# A nanobody against a TACK group cupin domain-containing protein

Target sequence: MPVINAKEITGYLVPKPAERELKVVLAPQLGNYDKATILLSLIPPGSSTGLHQHGSDEIMYVVSGEGEAIEIVEGKQTVTKIKPGYVIRTTPGIQHEIKNTGSTTLELFCVFIPPLPTAGAVAEAINKAKEYYSTKRQ

Starting nanobody, numbered sequentially along the chain: DVQLQESGGGLVQAGGSLRLSCAASGSVPSDMLRGWWRQAPGKEREFVARILSDGSIYLADSVKGRFTISIDSAENTLALQMNRLKPEDTAVYYCFAFRSNLYWGQGTQVTVSS

Predicted starting complex, target first:
């Protein structure tokens, strides 16, 4: 039974405008789980995920910090304050953004179903995770 | 751990300039997000500027055109050049660094008199 300390995984520091660190924990591309992408998103103060959408269903659990979840449905914006213990679910195609409104790191545990494709920031984060495992498992 | 130390704060007349510096020591990662926040009396801490180790820069709208952020790689110091200072810029300025963990300096006071 593998037990993973996700915080020790080497993450990818996403450049502006949505600076954050992504640590891919489980993914098909890592060869350790083929049904989802699971990652930590570490958002520093004053940053966010940026307003975006994707083809996967996403579930986020707020591990620590405080912020706002922003959703746009049919042009109408809804803003919900979030804190530890909150769960955020986004469906495919819905524009959303998670902002860090606090002075500490906003840490999110994120599950994507189906797994995210190997593209953009996710591809880079997968590469960082692969580098970590190749150097730590000797 | 990373330790951060600010310097360069002080009293300056409106329209003047100051240069803040932030030295990083300890177990400093090869890539970090670094930057500056400030807190004026009675207000929440607000973002000023940040720079990623690849040189990409983001400045708050309130300081664009007046403030410049840079890294001196030879001395491993972060700098904030503040020009055309206004009384509204009066605040404690905090250096921060981020790579997995978030680190703050102790702050340095900048006072802009009219």
């Amino acid at each position: 039974m593998p037990v993973i300390n996700a915080k020790e995984i080497t993450g990818y520091l996403v450049p502006k405008p949505a600076e954050r660190e992504l640590k891919v924990v489980l993914a098909p591309q890592l060869g350790n789980y083929d049904k989802a992408t699971i990652l930590l998103s570490l958002i520093p103060p004053g940053s966010s995920t940026g307003l975006h959408q994707h083809g996967s269903d996403e579930i986020m659990y707020v591990v620590s910090g405080e912020g706002e979840a922003i959703e746009i449905v049919e042009g109408k914006q809804t803003v919900t304050k979030i804190k530890p213990g909150y769960v955020i679910r986004t469906t495919p195609g819905i524009q959303h953004e998670i902002k860090n409104t606090g002075s500490t790191t906003l840490e999110l545990f994120c599950v994507f179903i189906p797994p995210l494709p190997t593209a953009g920031a996710v591809a880079e984060a997968i590469n960082k995770a692969k580098e970590y495992y190749s150097t730590k498992r000797q | 751990d990373v330790q951060l130390q600010e310097s360069g704060g002080g009293l300056v007349q409106a329209g003047g300039s100051l240069r803040l510096s932030c030295a990083a020591s300890g177990s400093v990662p090869s890539d970090m997000l670094r930057g500056w926040w400030r807190q004026a009396p009675g207000k929440e801490r607000e973002f000023v500027a940040r720079i990623l180790s690849d040189g990409s820069i983001y400045l708050a709208d309130s300081v664009k055109g007046r403030f410049t952020i840079s890294i001196d790689s030879a001395e491993n110091t972060l700098a904030l050049q503040m020009n055309r200072l206004k009384p509204e810029d009066t605040a404690v300025y905090y250096c921060f660094a981020f790579r997995s963990n978030l680190y703050w300096g102790q702050g340095t006071q900048v006072t802009v008199s009219s």

Every structure and binding outcome here was computed, and none was measured in an experiment.

## CDR2 and the target's E19

The first mutant carried Y58N, in the nanobody's CDR2, where the tyrosine only grazed the target's E19. Predicted binding was essentially unchanged, and the parent sequence stayed as it was. The asparagine had no lasting contact, and the nearby S56 lost touch with the target's K16. Apparently the aromatic ring had contributed little.

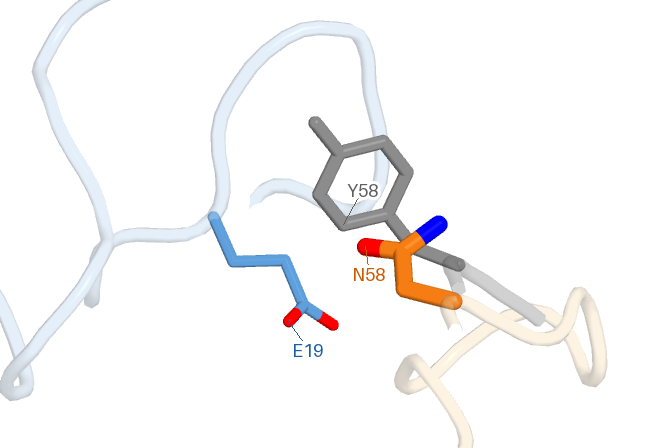
Y58N beside the target's E19, with the old side chain in gray, the new one in orange and target residues in blue. Dashes in these pictures mark polar contacts in a single prediction; the text follows the consensus of the predictions, so the two can differ.

## CDR3 and the patch around L42 and P44

The next mutant combined F98M and S100F in CDR3. F98 had rested against the target's L13, E21, L42 and P44, while S100 had hydrogen-bonded to its E21 and K23. The result was a large predicted loss, with no reliable bound structure. A flat ring and a hydrogen-bonding hydroxyl had disappeared together, and either might have mattered.

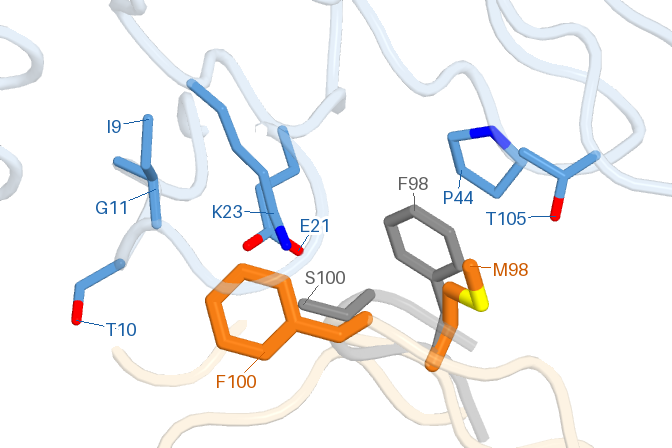
F98M and S100F overlaid on the parent's pose, near target residues including E21, K23 and P44.

Then came D54N with F98V, replacing a CDR2 aspartate that just brushed the target's P15, along with that same phenylalanine. This mutant was predicted to bind far worse, and could not be placed with confidence. Valine may have been too short to cover the patch, though it was not tested alone.

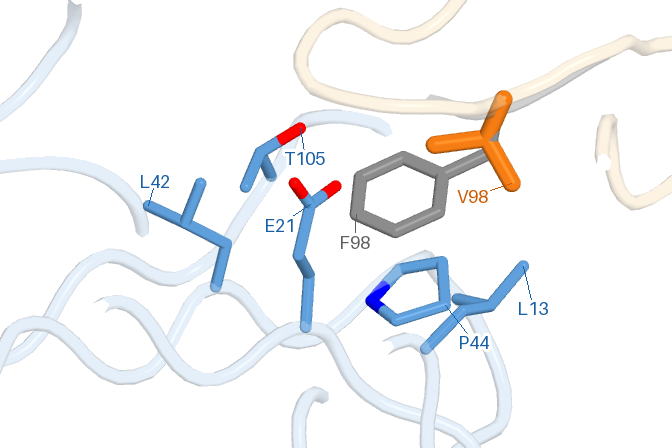
F98V overlaid on the parent's pose, among the target's L13, E21, L42, P44 and T105.

F98V was also paired with Y58R, at the tyrosine on the fringe of the target's E19. Predicted binding was much weaker, again without a dependable pose. The shared valine was the natural suspect, but its partner mutations could not be cleared.

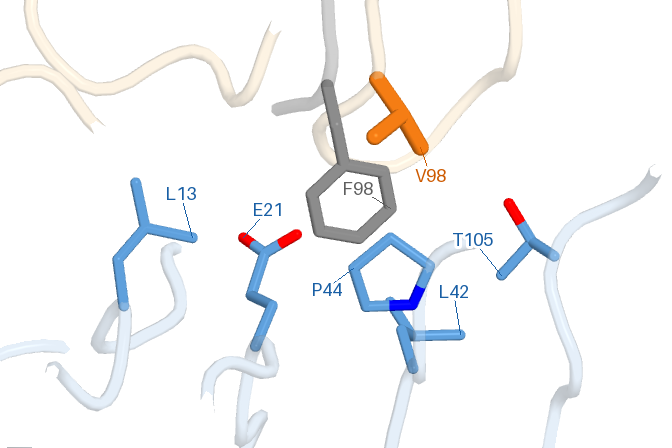
F98V with the target's L13, E21, L42, P44 and T105.

Y58N returned alongside L102T. The tyrosine had little contact to give up, whereas L102, in CDR3, lay against the target's P45 and T104. The pair came out ahead in the prediction and became the parent sequence. T102 kept the leucine's contacts and added hydrogen bonds to the backbone and side chain of the target's T105, while N58 made no stable contact. The binder's F98 now reached I43, its S53 met L13, and its L52 shifted from L13 and P15 to E19. Since Y58N alone had been neutral, the threonine's hydrogen bonds were the likeliest source of the gain.

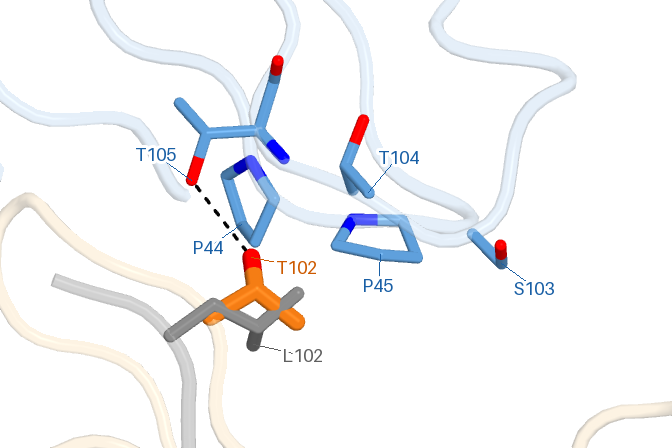
L102T beside the target's P44, P45, S103, T104 and T105.

On this new parent, L52G was combined with F98Y. L52 had leaned on the target's E19, and F98 now spanned its L13, E21, L42, I43, P44 and T105. The mutant fell far behind in the prediction, leaving no trustworthy structure. Tyrosine's added hydroxyl might have crowded the patch, or glycine might have loosened CDR2.

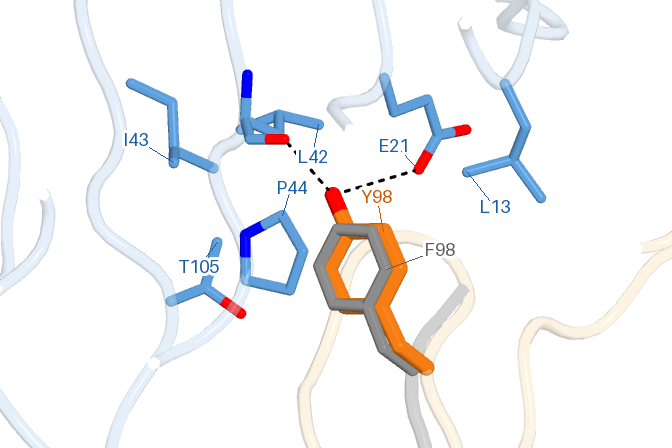
F98Y among the target's L13, E21, L42, I43, P44 and T105.

F98R changed that broadly engaged phenylalanine and nothing else. It was predicted to bind much worse, and no convincing pose emerged. This time the effect belonged to position 98 alone. A flexible, charged side chain was probably a poor match for a largely nonpolar surface, even with the target's acidic E21 close by.

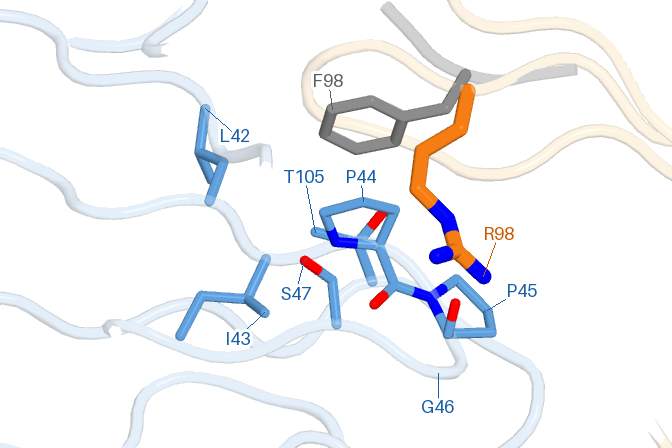
F98R overlaid on the parent's pose, near the target's L42 to S47 and T105.

T102N replaced the threonine that touched the target's P45 and T104 and hydrogen-bonded to its T105. The predicted loss was large, and the binding mode became uncertain. Leucine had been tolerated here, so polarity alone was evidently not enough. Asparagine may have lacked the nonpolar surface that leucine and threonine offered, while holding its polar groups too far out.

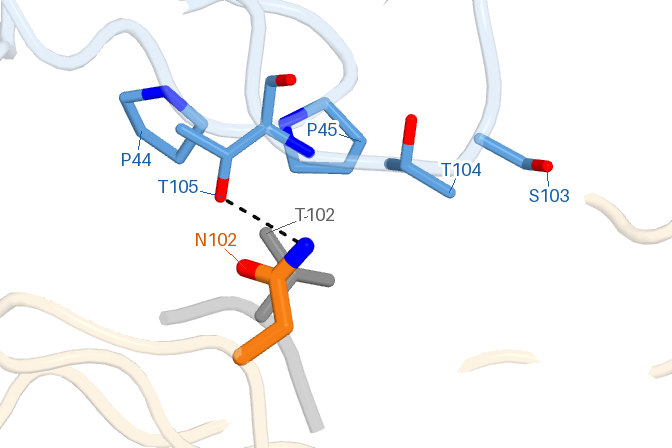
T102N with the target's P44, P45, S103, T104 and T105.

Next, L52R accompanied F98Y, altering the leucine beside the target's E19 and the ring over its L42 and P44. Predicted binding was far weaker, with no credible pose to inspect. Both tyrosine mutants had now fared alike, suggesting little room for a hydroxyl, but both had also lost L52.

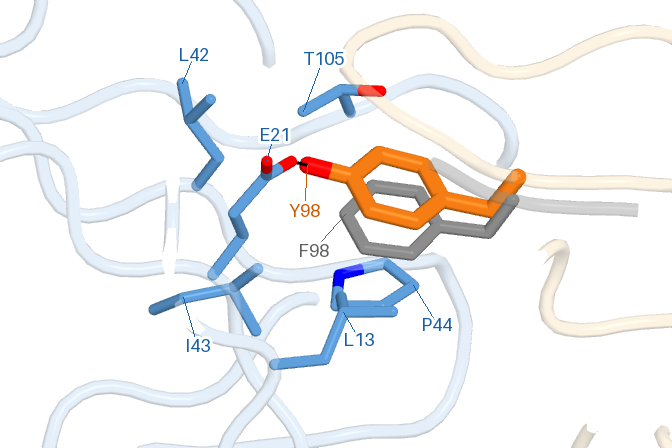
F98Y against the target's L13, E21, L42, I43, P44 and T105.

## CDR2 and the stretch from L13 to E19

S53R changed a CDR2 serine that touched the target's L13 and hydrogen-bonded to its E19 through both backbone and side chain. The mutant came out behind in the prediction. The arginine found no steady partner, and contacts loosened elsewhere: the binder's L33 left P44, F98 left I43, and R99 traded packing against L13 for E21. The long side chain probably could not reproduce the serine's close fit, despite having the opposite charge to E19.

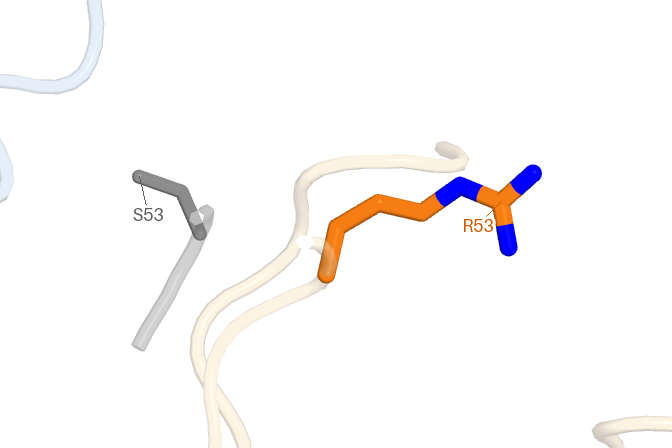
S53R with the parent laid onto the mutant's pose, and no target residue near enough to draw.

R34M in CDR1 was then tried with I57S in CDR2. Neither old residue had a consistent target contact in the parent sequence. This mutant was predicted to bind better, and both mutations were carried forward. M34 remained out of contact, but the backbone of S57 hydrogen-bonded to the target's K16, as I57 had in the starting design. The binder's R50 gained a hydrogen bond to the backbone of P17, and L52 returned to L13 and P15 as S53 left L13. CDR2 may have settled more favorably, though neither mutation could be credited separately.

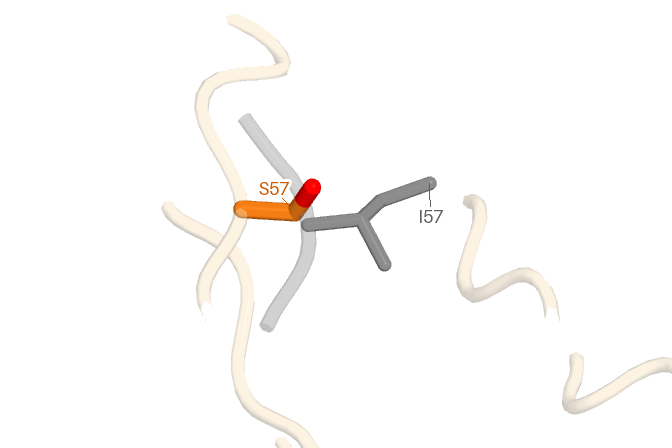
I57S, with no target residue close enough to be shown.

## CDR3 and the target's E21 and K23

F98N and S100R came next. By now the phenylalanine also touched the target's R20, and the serine hydrogen-bonded to its T105 as well as E21 and K23. They brought a large predicted loss and no reliable placement. Asparagine offered little nonpolar surface, and arginine would have put bulk and positive charge near the target's K23, so either could have been responsible.

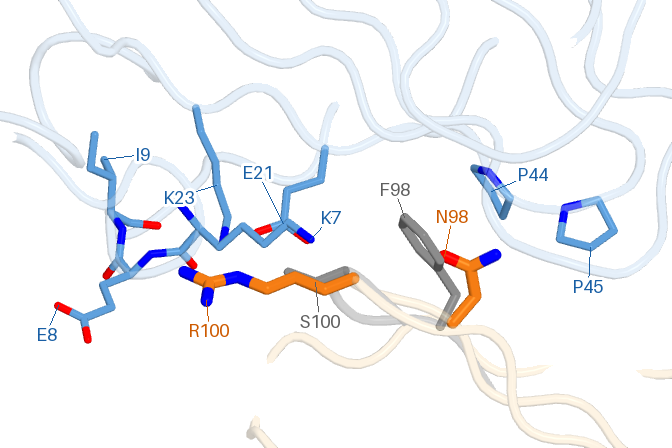
F98N and S100R overlaid on the parent's pose, near target residues including E21, K23, P44 and P45.

## CDR1, CDR2 and the loop around K16

D54S replaced a CDR2 aspartate that had no lasting contact with the target. Predicted binding was stronger, and the mutant became the parent sequence. The serine had no lasting contact either, so the contacts did not explain the gain. Removing a negative charge or altering the loop's preferred shape were only possibilities.

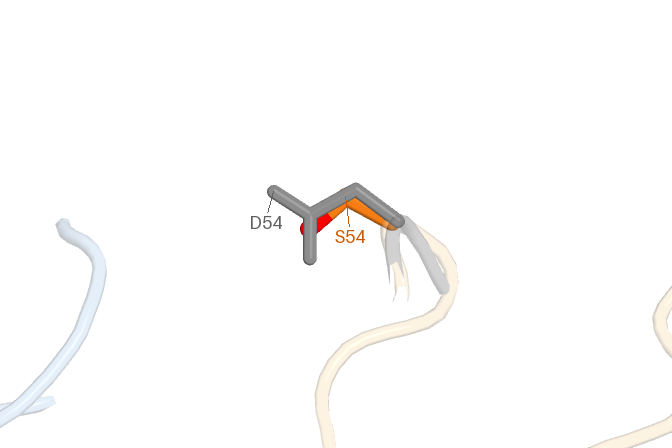
D54S, with no target residue within drawing distance.

The following mutant joined L33R in CDR1 to R50D in CDR2. L33 had sat against the target's E19 and P44, while R50 had formed a salt bridge with E19 and hydrogen bonds to the backbone of P17 and G46. It came out far behind in the prediction. R33 took over the salt bridge but lost P44, and D50 paired with the target's K16 while sitting close to the like-charged E19. The binder's N58 reached K16, but L52 and S57 lost their contacts. The new salt bridges apparently could not make up for the repulsion and the lost packing and hydrogen bonds.

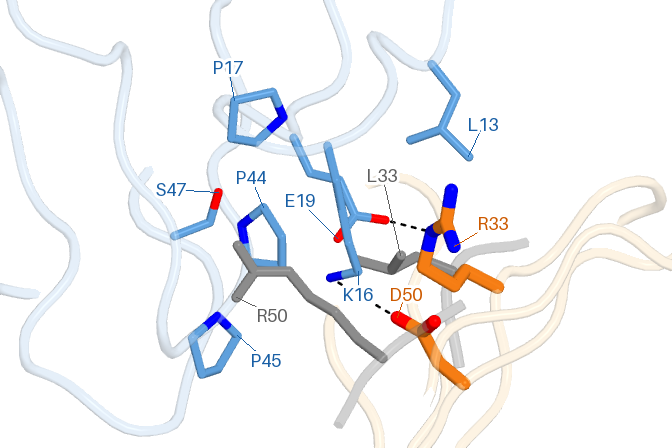
R50D and L33R among target residues including K16, P17, E19 and P44.

D31P and S56Y changed a CDR1 aspartate lying against the target's L13 and a CDR2 serine that skimmed its P15 and K16. The pair was predicted to bind much worse. P31 still touched L13 and Y56 settled against P15, but the binder's R50 lost its hydrogen bond to P17. That seemed too little to explain the drop, and strain from the rigid proline or bulky tyrosine may have contributed.

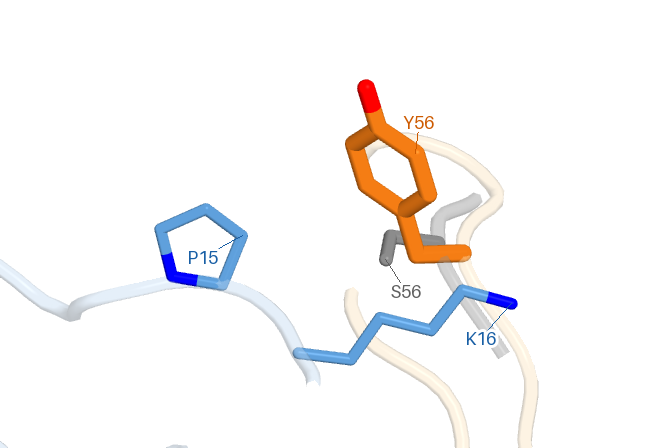
S56Y next to the target's P15 and K16.

## The CDR loops along L13, E21 and T105

F98L with S100G revisited the phenylalanine on the target's L42 to P44 patch and the serine bonded to its E21, K23 and T105. Predicted binding was again much weaker, with no well-defined complex. Leucine kept the hydrophobic character without the flat ring, and glycine removed the hydroxyl while adding flexibility. Their effects could not be separated.

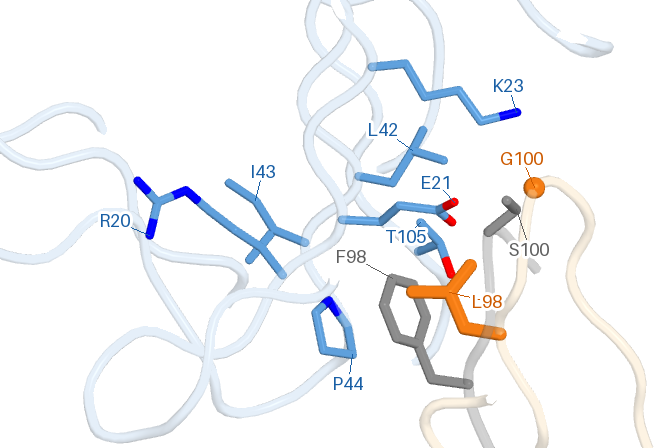
F98L and S100G with the target's R20, E21, K23, L42, I43, P44 and T105.

D31I was paired with S57T, at the aspartate touching the target's L13 and the serine whose backbone bonded to its K16. The outcome was a predicted loss. Both interactions survived with the new residues, so the contacts offered no explanation. One or both of these beta-branched side chains may have suited the loops less well.

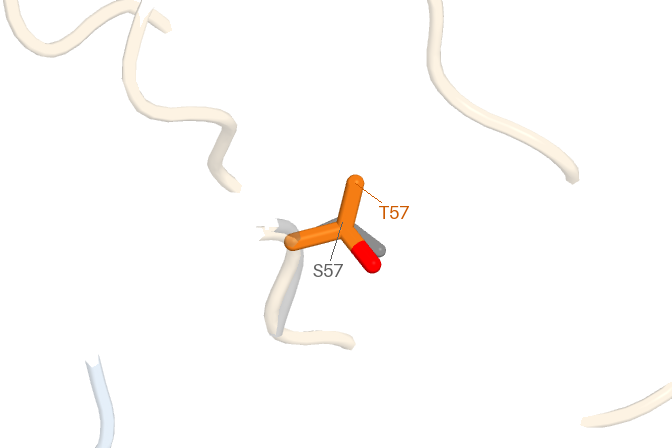
S57T, with no target residue near enough to appear.

L52K and T102L altered the leucine resting on the target's L13 and P15 and the threonine bonded to its T105. This mutant was predicted to bind far worse. K52 kept L13 and hydrogen-bonded to its backbone, but lost P15. L102 still touched P45 and T104, yet the bonds to T105 vanished. The binder's F98 also lost R20, I43 and T105, although S56 gained K16. This fitted the idea that threonine helped seat CDR3, but the lysine may have shared the blame.

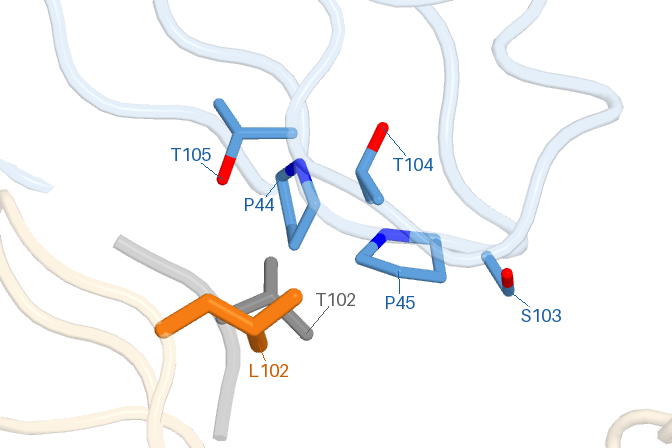
T102L beside the target's P44, P45, S103, T104 and T105.

## The interface as a whole

The best design carried R34M, D54S, I57S, Y58N and L102T. It was predicted to bind far better than the starting nanobody, with a confidently modelled interface.

Final sequence: DVQLQESGGGLVQAGGSLRLSCAASGSVPSDMLMGWWRQAPGKEREFVARILSSGSSNLADSVKGRFTISIDSAENTLALQMNRLKPEDTAVYYCFAFRSNTYWGQGTQVTVSS

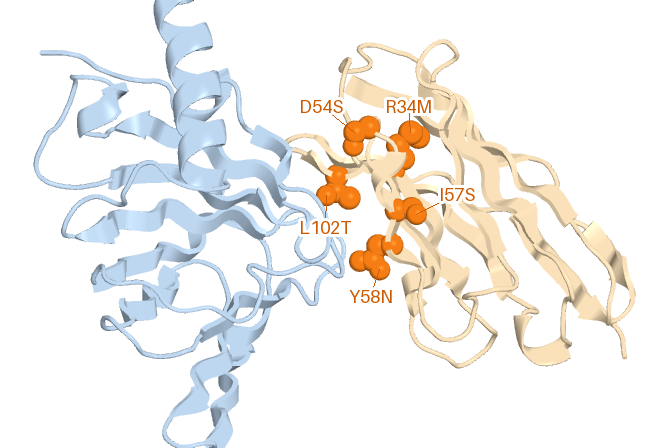
The final complex, with the target in pale blue, the binder in pale orange and side chains that differ from the start as orange spheres.

So what did this target want? The predictions favored phenylalanine at binder position 98, covering the surface around the target's L13, L42, I43 and P44. Every mutant that replaced it lost heavily in the prediction, although only arginine was tested alone. At 102 they favored threonine, which combined packing against P45 and T104 with hydrogen bonds to T105.

Around these, the favored design kept a small hydroxyl at binder position 100 for the target's E21 and K23, arginines at 50 and 99 for its E19 and E21, and leucines at 33 and 52 for nonpolar contact. Framework tryptophans W37 and W104 lay against the target's P45. These roles rested on modelled contacts, since none of those residues was mutated alone.

In CDR2, the predictions preferred serine to arginine at 53 and to aspartate at 54. They argued against charge at 98 and asparagine at 102 and, less directly, against an acid facing the target's E19 or the loss of the serine at 100.